Target: the CMP/dCMP-type deaminase domain-containing protein from Candidatus Buchananbacteria.

Target sequence, possibly a single domain of the protein: MKKREKTEHPSWEETFMQLAVDSSLRSHCEYVCVGAVIANAEKGHEMVLTTGYNGPPRSIAHCDEVGCSRRDQKGSKIPGRLCVGAHAEINSIANAAKAGIIIDGGALFVTLSPCFECAKHIINSGIKEVVYLRLYSDIFPDKKKEEEMAIELLRQAGRNCRLFKGKVRFETKPE

Starting nanobody (VHH), numbered sequentially along the chain: EVQLVESGGGVVQPGGSLRLSCVASRIIVSRAIMAWYRQTPGNQRDWLATIFRNGRTDYADSVKGRFTVSRDNAKNTVYLQMNSLRPEDTALYYCRDIWRGYWGQGTLVTVSS

Predicted structure:
């Protein structure tokens, strides 16, 4: 008979999502901060493979220094302007490629549901599962149709895409 | 625990104004993405307005020009100024920390003659 209680630990899924949340804190975007972790989530072999967060490519000025490339000085969107920030999902894939890290068969933990363009790259990188903390349309409701298309594309490609149901912690002030 | 407490709801005549307040505890509103939503019975919560960390704002078309979101960082409070109120603005109004996912309890606004 076991005589001592087991210490409570977060699940691996909670650990990976917490790392994605923490990675999002690196983002300089004034409108949305996204973090991503690609992990080996195979039972018995769990480990972080790579991380990413959204932001301009290396050597390009940060958005909180020079302002959003898609918005004027009043914050209104400028038609036809493109965001200079790369997405967290894509940055995590690019970081793996740069470091020579195999991510085929891995799981992507991301703080917001992926957009349609990211879904294509997630599929082709061999990622088998996408776990998102929140829907992108919760912040930007006008993106709901694109979000639905992205999730459906992942499903059509046989990728498991689901809402995270565990607990994460966010930065708070002490009591 | 994180708490968002809305206040300022009430009964007002069409064309009238109200200011809602959302006092936050244990989060810093100037470092958050704060938003206002509303809900009528049997429906989803509808997004109305967002104030971003840098102070910039965004609005749903249905309230643009009538509603203004703002904040007072010293009081850790977010406001929703509602002008030119209409009967269809009758709803339960919620404050939300969008990124962290926290909701307030809601404050009722009724617009009727």
């Amino acid at each position: 008979m076991k005589k001592r209680e087991k210490t409570e630990h977060p699940s691996w899924e909670e650990t990976f999502m917490q790392l994605a949340v923490d990675s999002s804190l690196r983002s300089h975007c004034e409108y949305v901060c996204v973090g991503a972790v690609i992990a080996n989530a195979e039972k018995g072999h769990e480990m972080v493979l790579t991380t990413g967060y959204n932001g301009p490519p290396r050597s390009i000025a940060h958005c909180d220094e020079v302002g959003c490339s898609r918005r004027d000085q009043k914050g209104s969107k400028i038609p036809g302007r493109l965001c200079v920030g790369a997405h967290a999902e894509i940055n995590s894939i690019a970081n793996a490629a740069k470091a020579g890290i195999i991510i085929d068969g891995g799981a992507l933990f991301v703080t917001l549901s992926p957009c349609f363009e990211c879904a294509k790259h997630i599929i082709n990188s061999g990622i088998k599962e996408v776990v998102y903390l929140r829907l992108y349309s919760d912040i930007f409701p006008d993106k709901k149709k694109e979000e639905e298309m992205a999730i459906e594309l992942l499903r059509q490609a046989g990728r498991n895409c689901r809402l995270f149901k565990g607990k994460v912690r966010f930065e708070t002030k002490p009591e | 625990e994180v708490q968002l407490v809305e206040s300022g709801g009430g009964v007002v005549q069409p064309g009238g104004s109200l200011r809602l307040s959302c006092v936050a505890s244990r989060i810093i509103v100037s470092r958050a993405i704060m938003a206002w939503y509303r809900q009528t019975p049997g429906n989803q919560r509808d997004w109305l307005a967002t104030i971003f960390r840098n102070g910039r704002t965004d609005y749903a078309d249905s309230v643009k020009g009538r509603f203004t979101v703002s904040r007072d960082n010293a009081k850790n409070t977010v406001y929703l100024q509602m002008n030119s109120l209409r009967p269809e603005d009758t709803a339960l109004y919620y404050c939300r920390d969008i990124w962290r996912g926290y909701w307030g309890q809601g404050t009722l606004v009724t617009v009727s003659s």

All structures and binding effects described here are predicted by computation, and none is measured.

## Variant 1: I33N

The CDR1 edit I33N underperforms the starting design in silico. It trades a branched hydrophobic side chain for a polar amide, but neither sequence docks with confidence, so contacts cannot explain the loss.

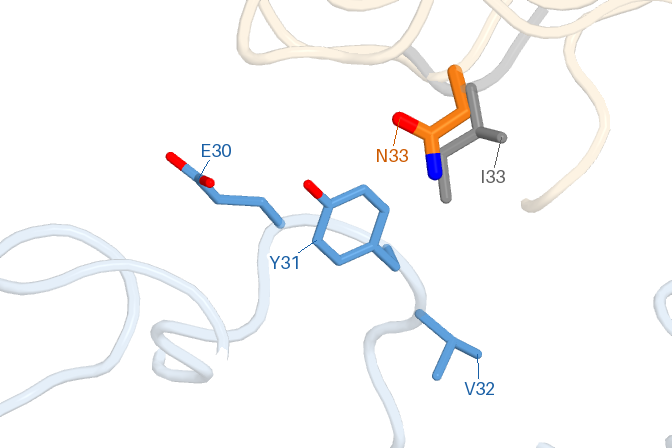
Binder edit I33N with target E30, Y31 and V32; close-ups show the old side chain in gray, the new in orange and target residues in blue. Each close-up shows one of several predicted models, with close polar atoms joined by dashes; the text follows the consensus of the predictions, so the two can differ.

## Variant 2: R100L

R100L, in CDR3, gives a predicted loss. Leucine lacks the charge and hydrogen-bond donors of arginine, although with no reliable pose it is unclear which matters.

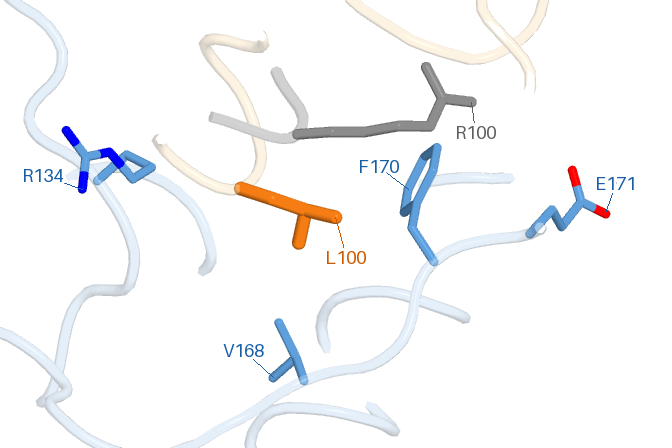
Binder edit R100L with target R134, V168, F170 and E171.

## Variant 3: I33L

With I33L, computed binding goes down. The pose remains uncertain, but since even an isomer falls short, this CDR1 position may be sensitive to shape as well as hydrophobicity.

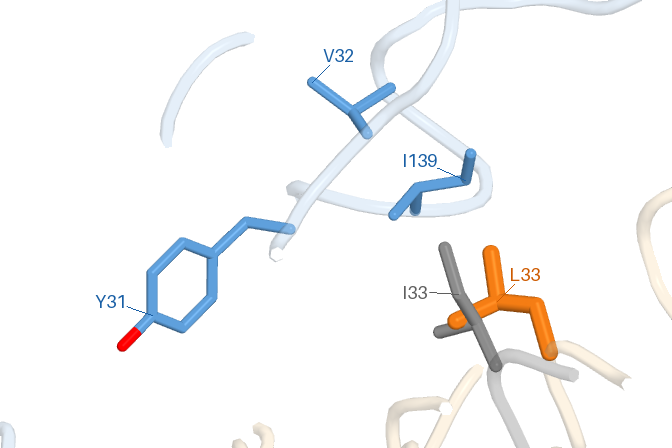
Binder edit I33L with target Y31, V32 and I139.

## Variant 4: F52M

The CDR2 variant F52M is inferior by the score. A flexible thioether replaces a flat aromatic ring, and no dependable placement exists to show why this hurts.

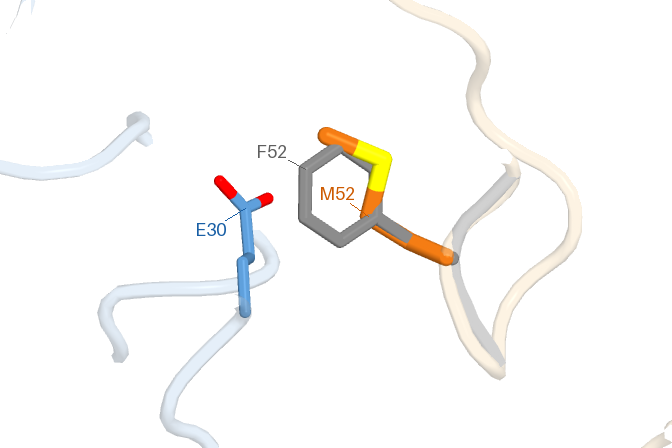
Binder edit F52M with target E30, the old binder overlaid on the new pose.

## Variant 5: I98L

I98L leaves computed binding essentially unchanged. This conservative CDR3 swap also leaves the docking unresolved, and the starting design remains the parent sequence.

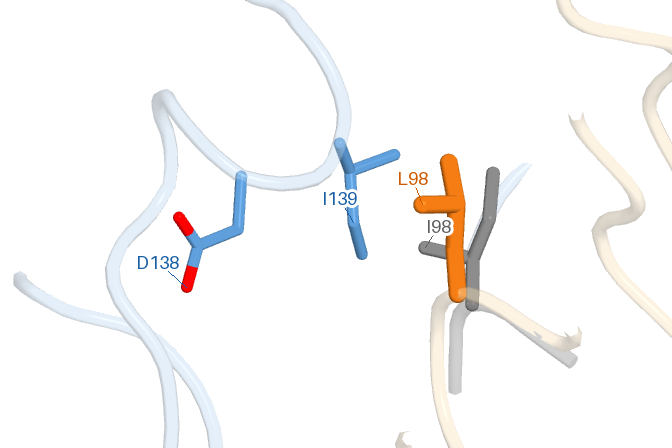
Binder edit I98L with target D138 and I139.

## Variant 6: G101Q

G101Q produces a large predicted gain. The nanobody now adopts a credible pose, with Q101 of CDR3 lying against R134 in a target loop. Glutamine supplies a long, neutral, polar side chain that plausibly suits an arginine neighbour, and replacing glycine may also restrain the CDR3 backbone. This variant becomes the parent sequence.

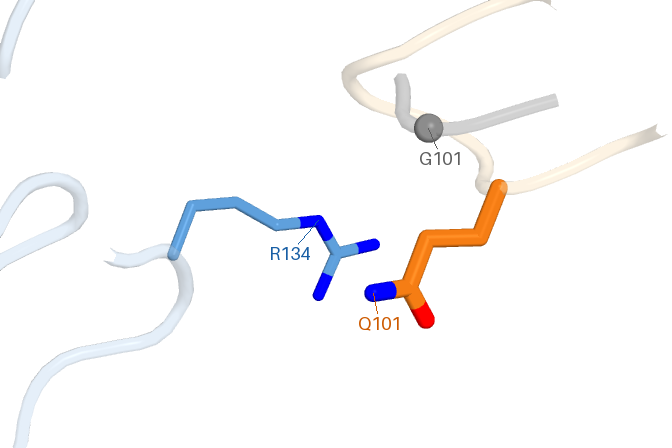
Binder edit G101Q with target R134.

## Variant 7: Q101L

Q101L underperforms the parent sequence in silico by a wide margin. Glutamine rests against target R134, whereas with leucine the complex can no longer be placed reliably. Having a side chain here is evidently not enough, which suggests that the polar amide or its reach matters. Q101 is retained.

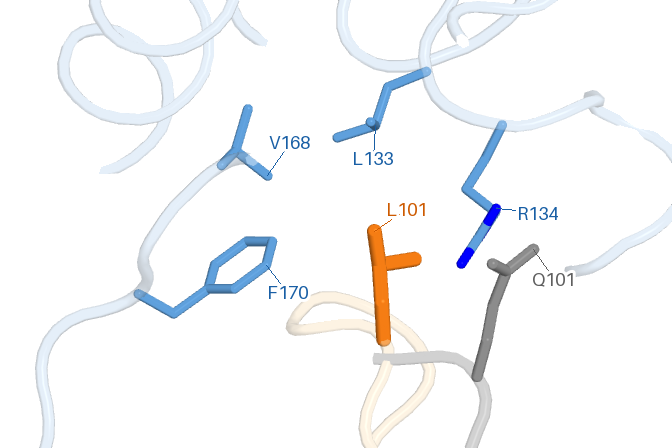
Binder edit Q101L with target L133, R134, V168 and F170.

## Variant 8: R56S

R56S, in CDR2, is superior by the score. Binder R56 contacts target Y31 and R71, which brings its positive charge close to that of R71. Serine gives up Y31 but still touches R71, so relief of like-charge repulsion is the likely benefit. S56 joins Q101 in the parent sequence.

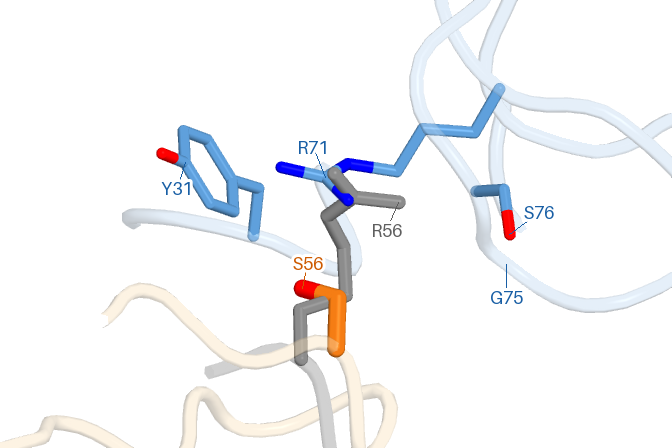
Binder edit R56S with target Y31, R71, G75 and S76.

## Variant 9: I28V

The CDR1 edit I28V ties with the parent sequence in silico. Both side chains lean on target K173, so isoleucine's extra carbon appears dispensable. Elsewhere, binder D58 gains a salt bridge to target R71 and binder R53 loses contact with target C33, with no evident net effect. The edit is not carried forward.

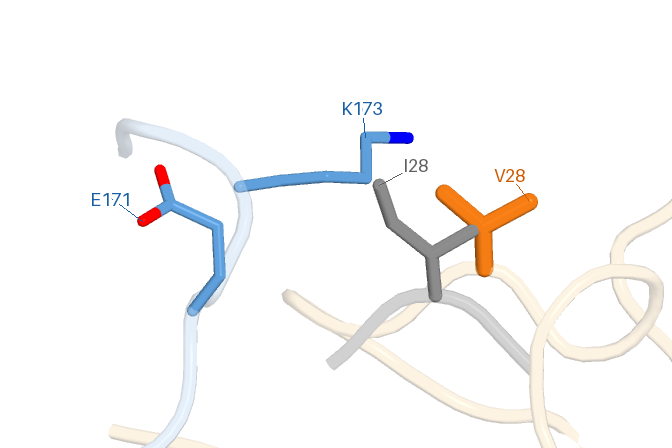
Binder edit I28V with target E171 and K173.

## Variant 10: N54D

Computed binding goes down with N54D. Both residues at this CDR2 position sit against target E30 and share a main-chain hydrogen bond with it, and aspartate adds a salt bridge to target R71. A new negative charge beside E30 might offset that bridge in this setting. Binder R53 also leaves target C33, but it does so without penalty in I28V, so the contacts do not fully explain the result. The parent sequence is unchanged.

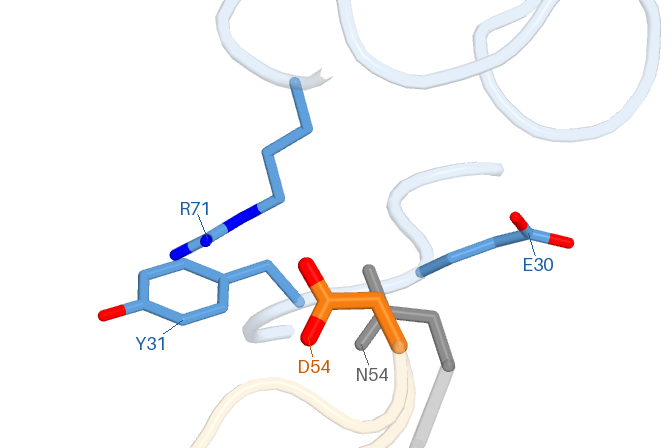
Binder edit N54D with target E30, Y31 and R71.

## Variant 11: I33Y

I33Y is inferior to the parent sequence by the score. Like isoleucine, tyrosine contacts target V32 and I139. It also hydrogen-bonds to the backbone of C33 in a target strand, and binder F52 gains contact with I139. These additions do not account for a loss. Together with the asparagine and leucine results, the outcome suggests that isoleucine's compact, β-branched shape fits this hydrophobic patch best, and I33 stays.

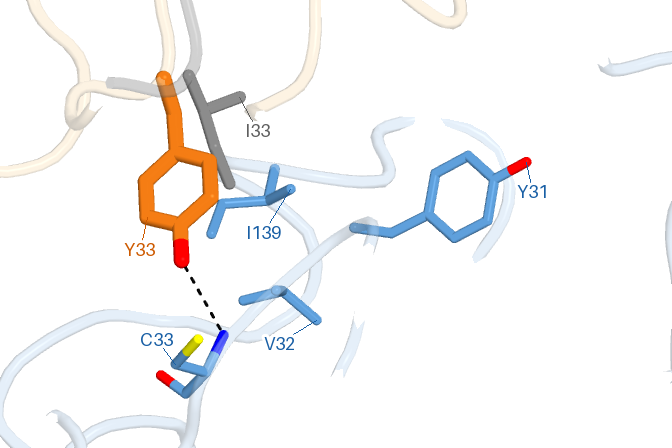
Binder edit I33Y with target Y31, V32, C33 and I139.

## Variant 12: N54S

N54S results in a predicted loss. Serine preserves the packing and main-chain hydrogen bond with target E30, but its neighbours shift. Binder S56 now touches and hydrogen-bonds to target Y31, while binder F52 and R53 separate from target V32 and C33, respectively. The shorter side chain may support CDR2 less well against this stretch of the target. The edit is dropped.

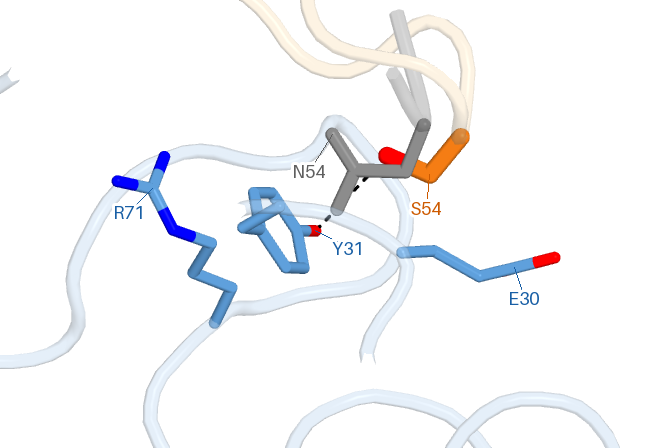
Binder edit N54S with target E30, Y31 and R71.

## Variant 13: R100F

With R100F, computed binding falls sharply. In the parent sequence, R100 lies along target F170 and hydrogen-bonds to the backbone of E171, whereas the phenylalanine variant has no trustworthy pose. Neither phenylalanine nor the earlier leucine can donate a side-chain hydrogen bond, so the site probably needs arginine's combination of aliphatic length and polar tip. R100 is kept.

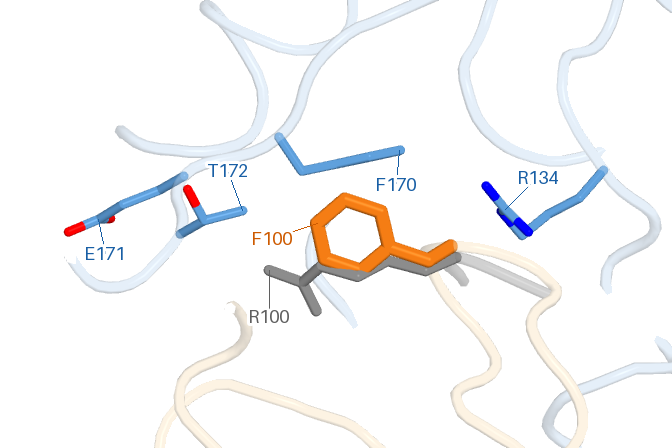
Binder edit R100F with target R134, F170, E171 and T172.

## Variant 14: N54D and I98S

Together, N54D and I98S outperform the parent sequence in silico. D54 keeps the packing and main-chain hydrogen bond with target E30, and adds contact with Y31 and a salt bridge to R71. In CDR3, I98 presses on D138 and I139 of a target helix, whereas S98 only grazes these residues and R134. Binder framework residue W47 gains contact with target D142, while binder I33 and R53 lose target V32 and C33, respectively.

A smaller, polar residue beside target D138 may let the nanobody settle differently. N54D alone is a predicted loss and I98S is not tested alone, so the gain could reflect serine or an interplay between the edits. Both enter the parent sequence.

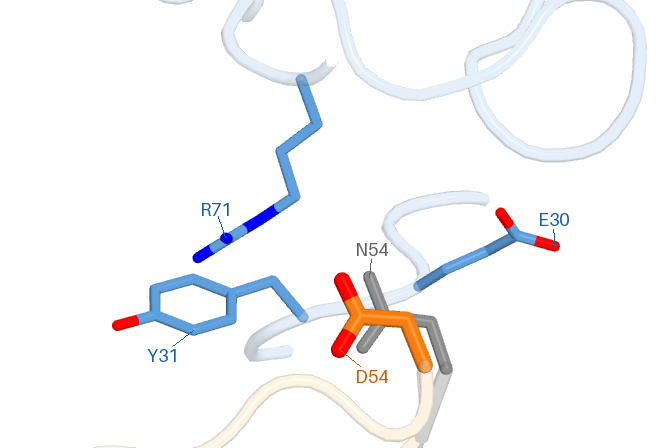
Binder edit N54D, in the variant also carrying I98S, with target E30, Y31 and R71.

## Variant 15: R31F and Q101L

Combining R31F with Q101L causes a large predicted loss. Binder position 31, in CDR1, has no persistent target contact as either arginine or phenylalanine. Position 101 exchanges glutamine's contact with target R134 for a leucine against acidic D138, and binder W47 loses target D142. Q101L alone is also strongly unfavourable in an earlier parent sequence, making it the likelier cause, although the effect of R31F is not isolated. Neither edit is kept.

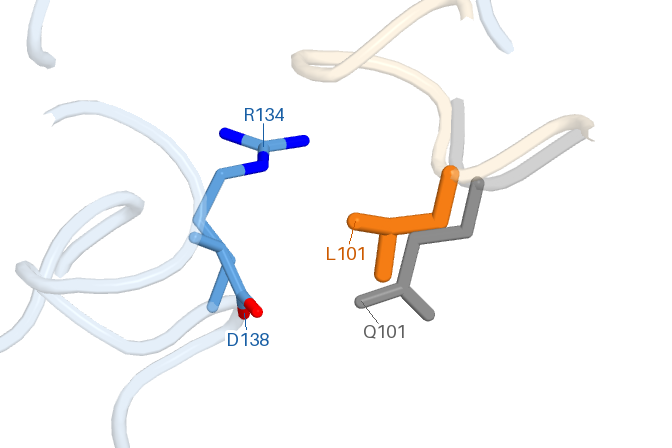
Binder edit Q101L, in the variant also carrying R31F, with target R134 and D138.

## Variant 16: S98G

S98G is far inferior by the score. Serine and glycine both merely brush target R134, D138 and I139, so the contacts offer no explanation. Glycine may make CDR3 too flexible to hold the adjacent binder residues W99, R100 and Q101 in place. S98 remains.

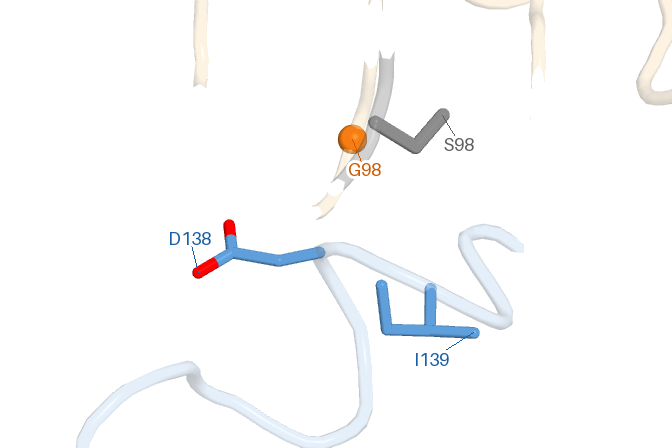
Binder edit S98G with target D138 and I139.

## Final design and target preferences

The best design overall is variant 14, which carries N54D, R56S, I98S and G101Q. It far outperforms the starting design in silico, and its interface is predicted with moderate confidence.

Final sequence: EVQLVESGGGVVQPGGSLRLSCVASRIIVSRAIMAWYRQTPGNQRDWLATIFRDGSTDYADSVKGRFTVSRDNAKNTVYLQMNSLRPEDTALYYCRDSWRQYWGQGTLVTVSS

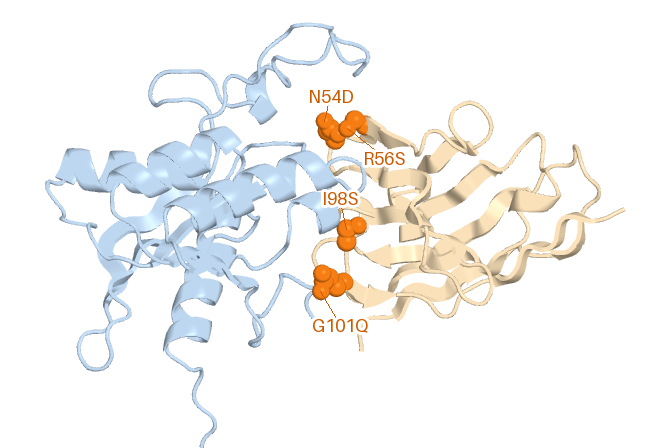
The final complex, with the target in pale blue, the binder in pale orange and side chains that differ from the start as orange spheres.

The predictions favor a binder that engages mostly target loops, with CDR3 as a central element. Binder W99 contacts target T111, L112, R134 and I139 and makes a backbone hydrogen bond to R134, though it is never varied. Beside it, the predictions favor arginine at 100, reaching target F170 and the E171 backbone, and glutamine at 101 against target R134. Serine is favored at 98 in combination with D54.

In CDR2, the preferred residues are aromatic F52 against target Y31, V32 and F140, and small, uncharged S56 in place of a positive charge near target R71. D54 pairs with the target E30 backbone and bridges to R71, but is favored only alongside S98. In CDR1, isoleucine is preferred at 33, and either isoleucine or valine serves at 28 against target K173. Two further untested positions complete the modelled interface: binder R26 forms a main-chain hydrogen bond with target K173 and a salt bridge with E175, and binder W47 rests on target P141 and D142.

The predictions most strongly disfavor glycine at binder position 98 or 101, leucine at 101 and phenylalanine at 100. They also disfavor leucine at 100, methionine at 52, serine at 54, and asparagine, leucine or tyrosine at 33, even where the edit adds a hydrogen bond.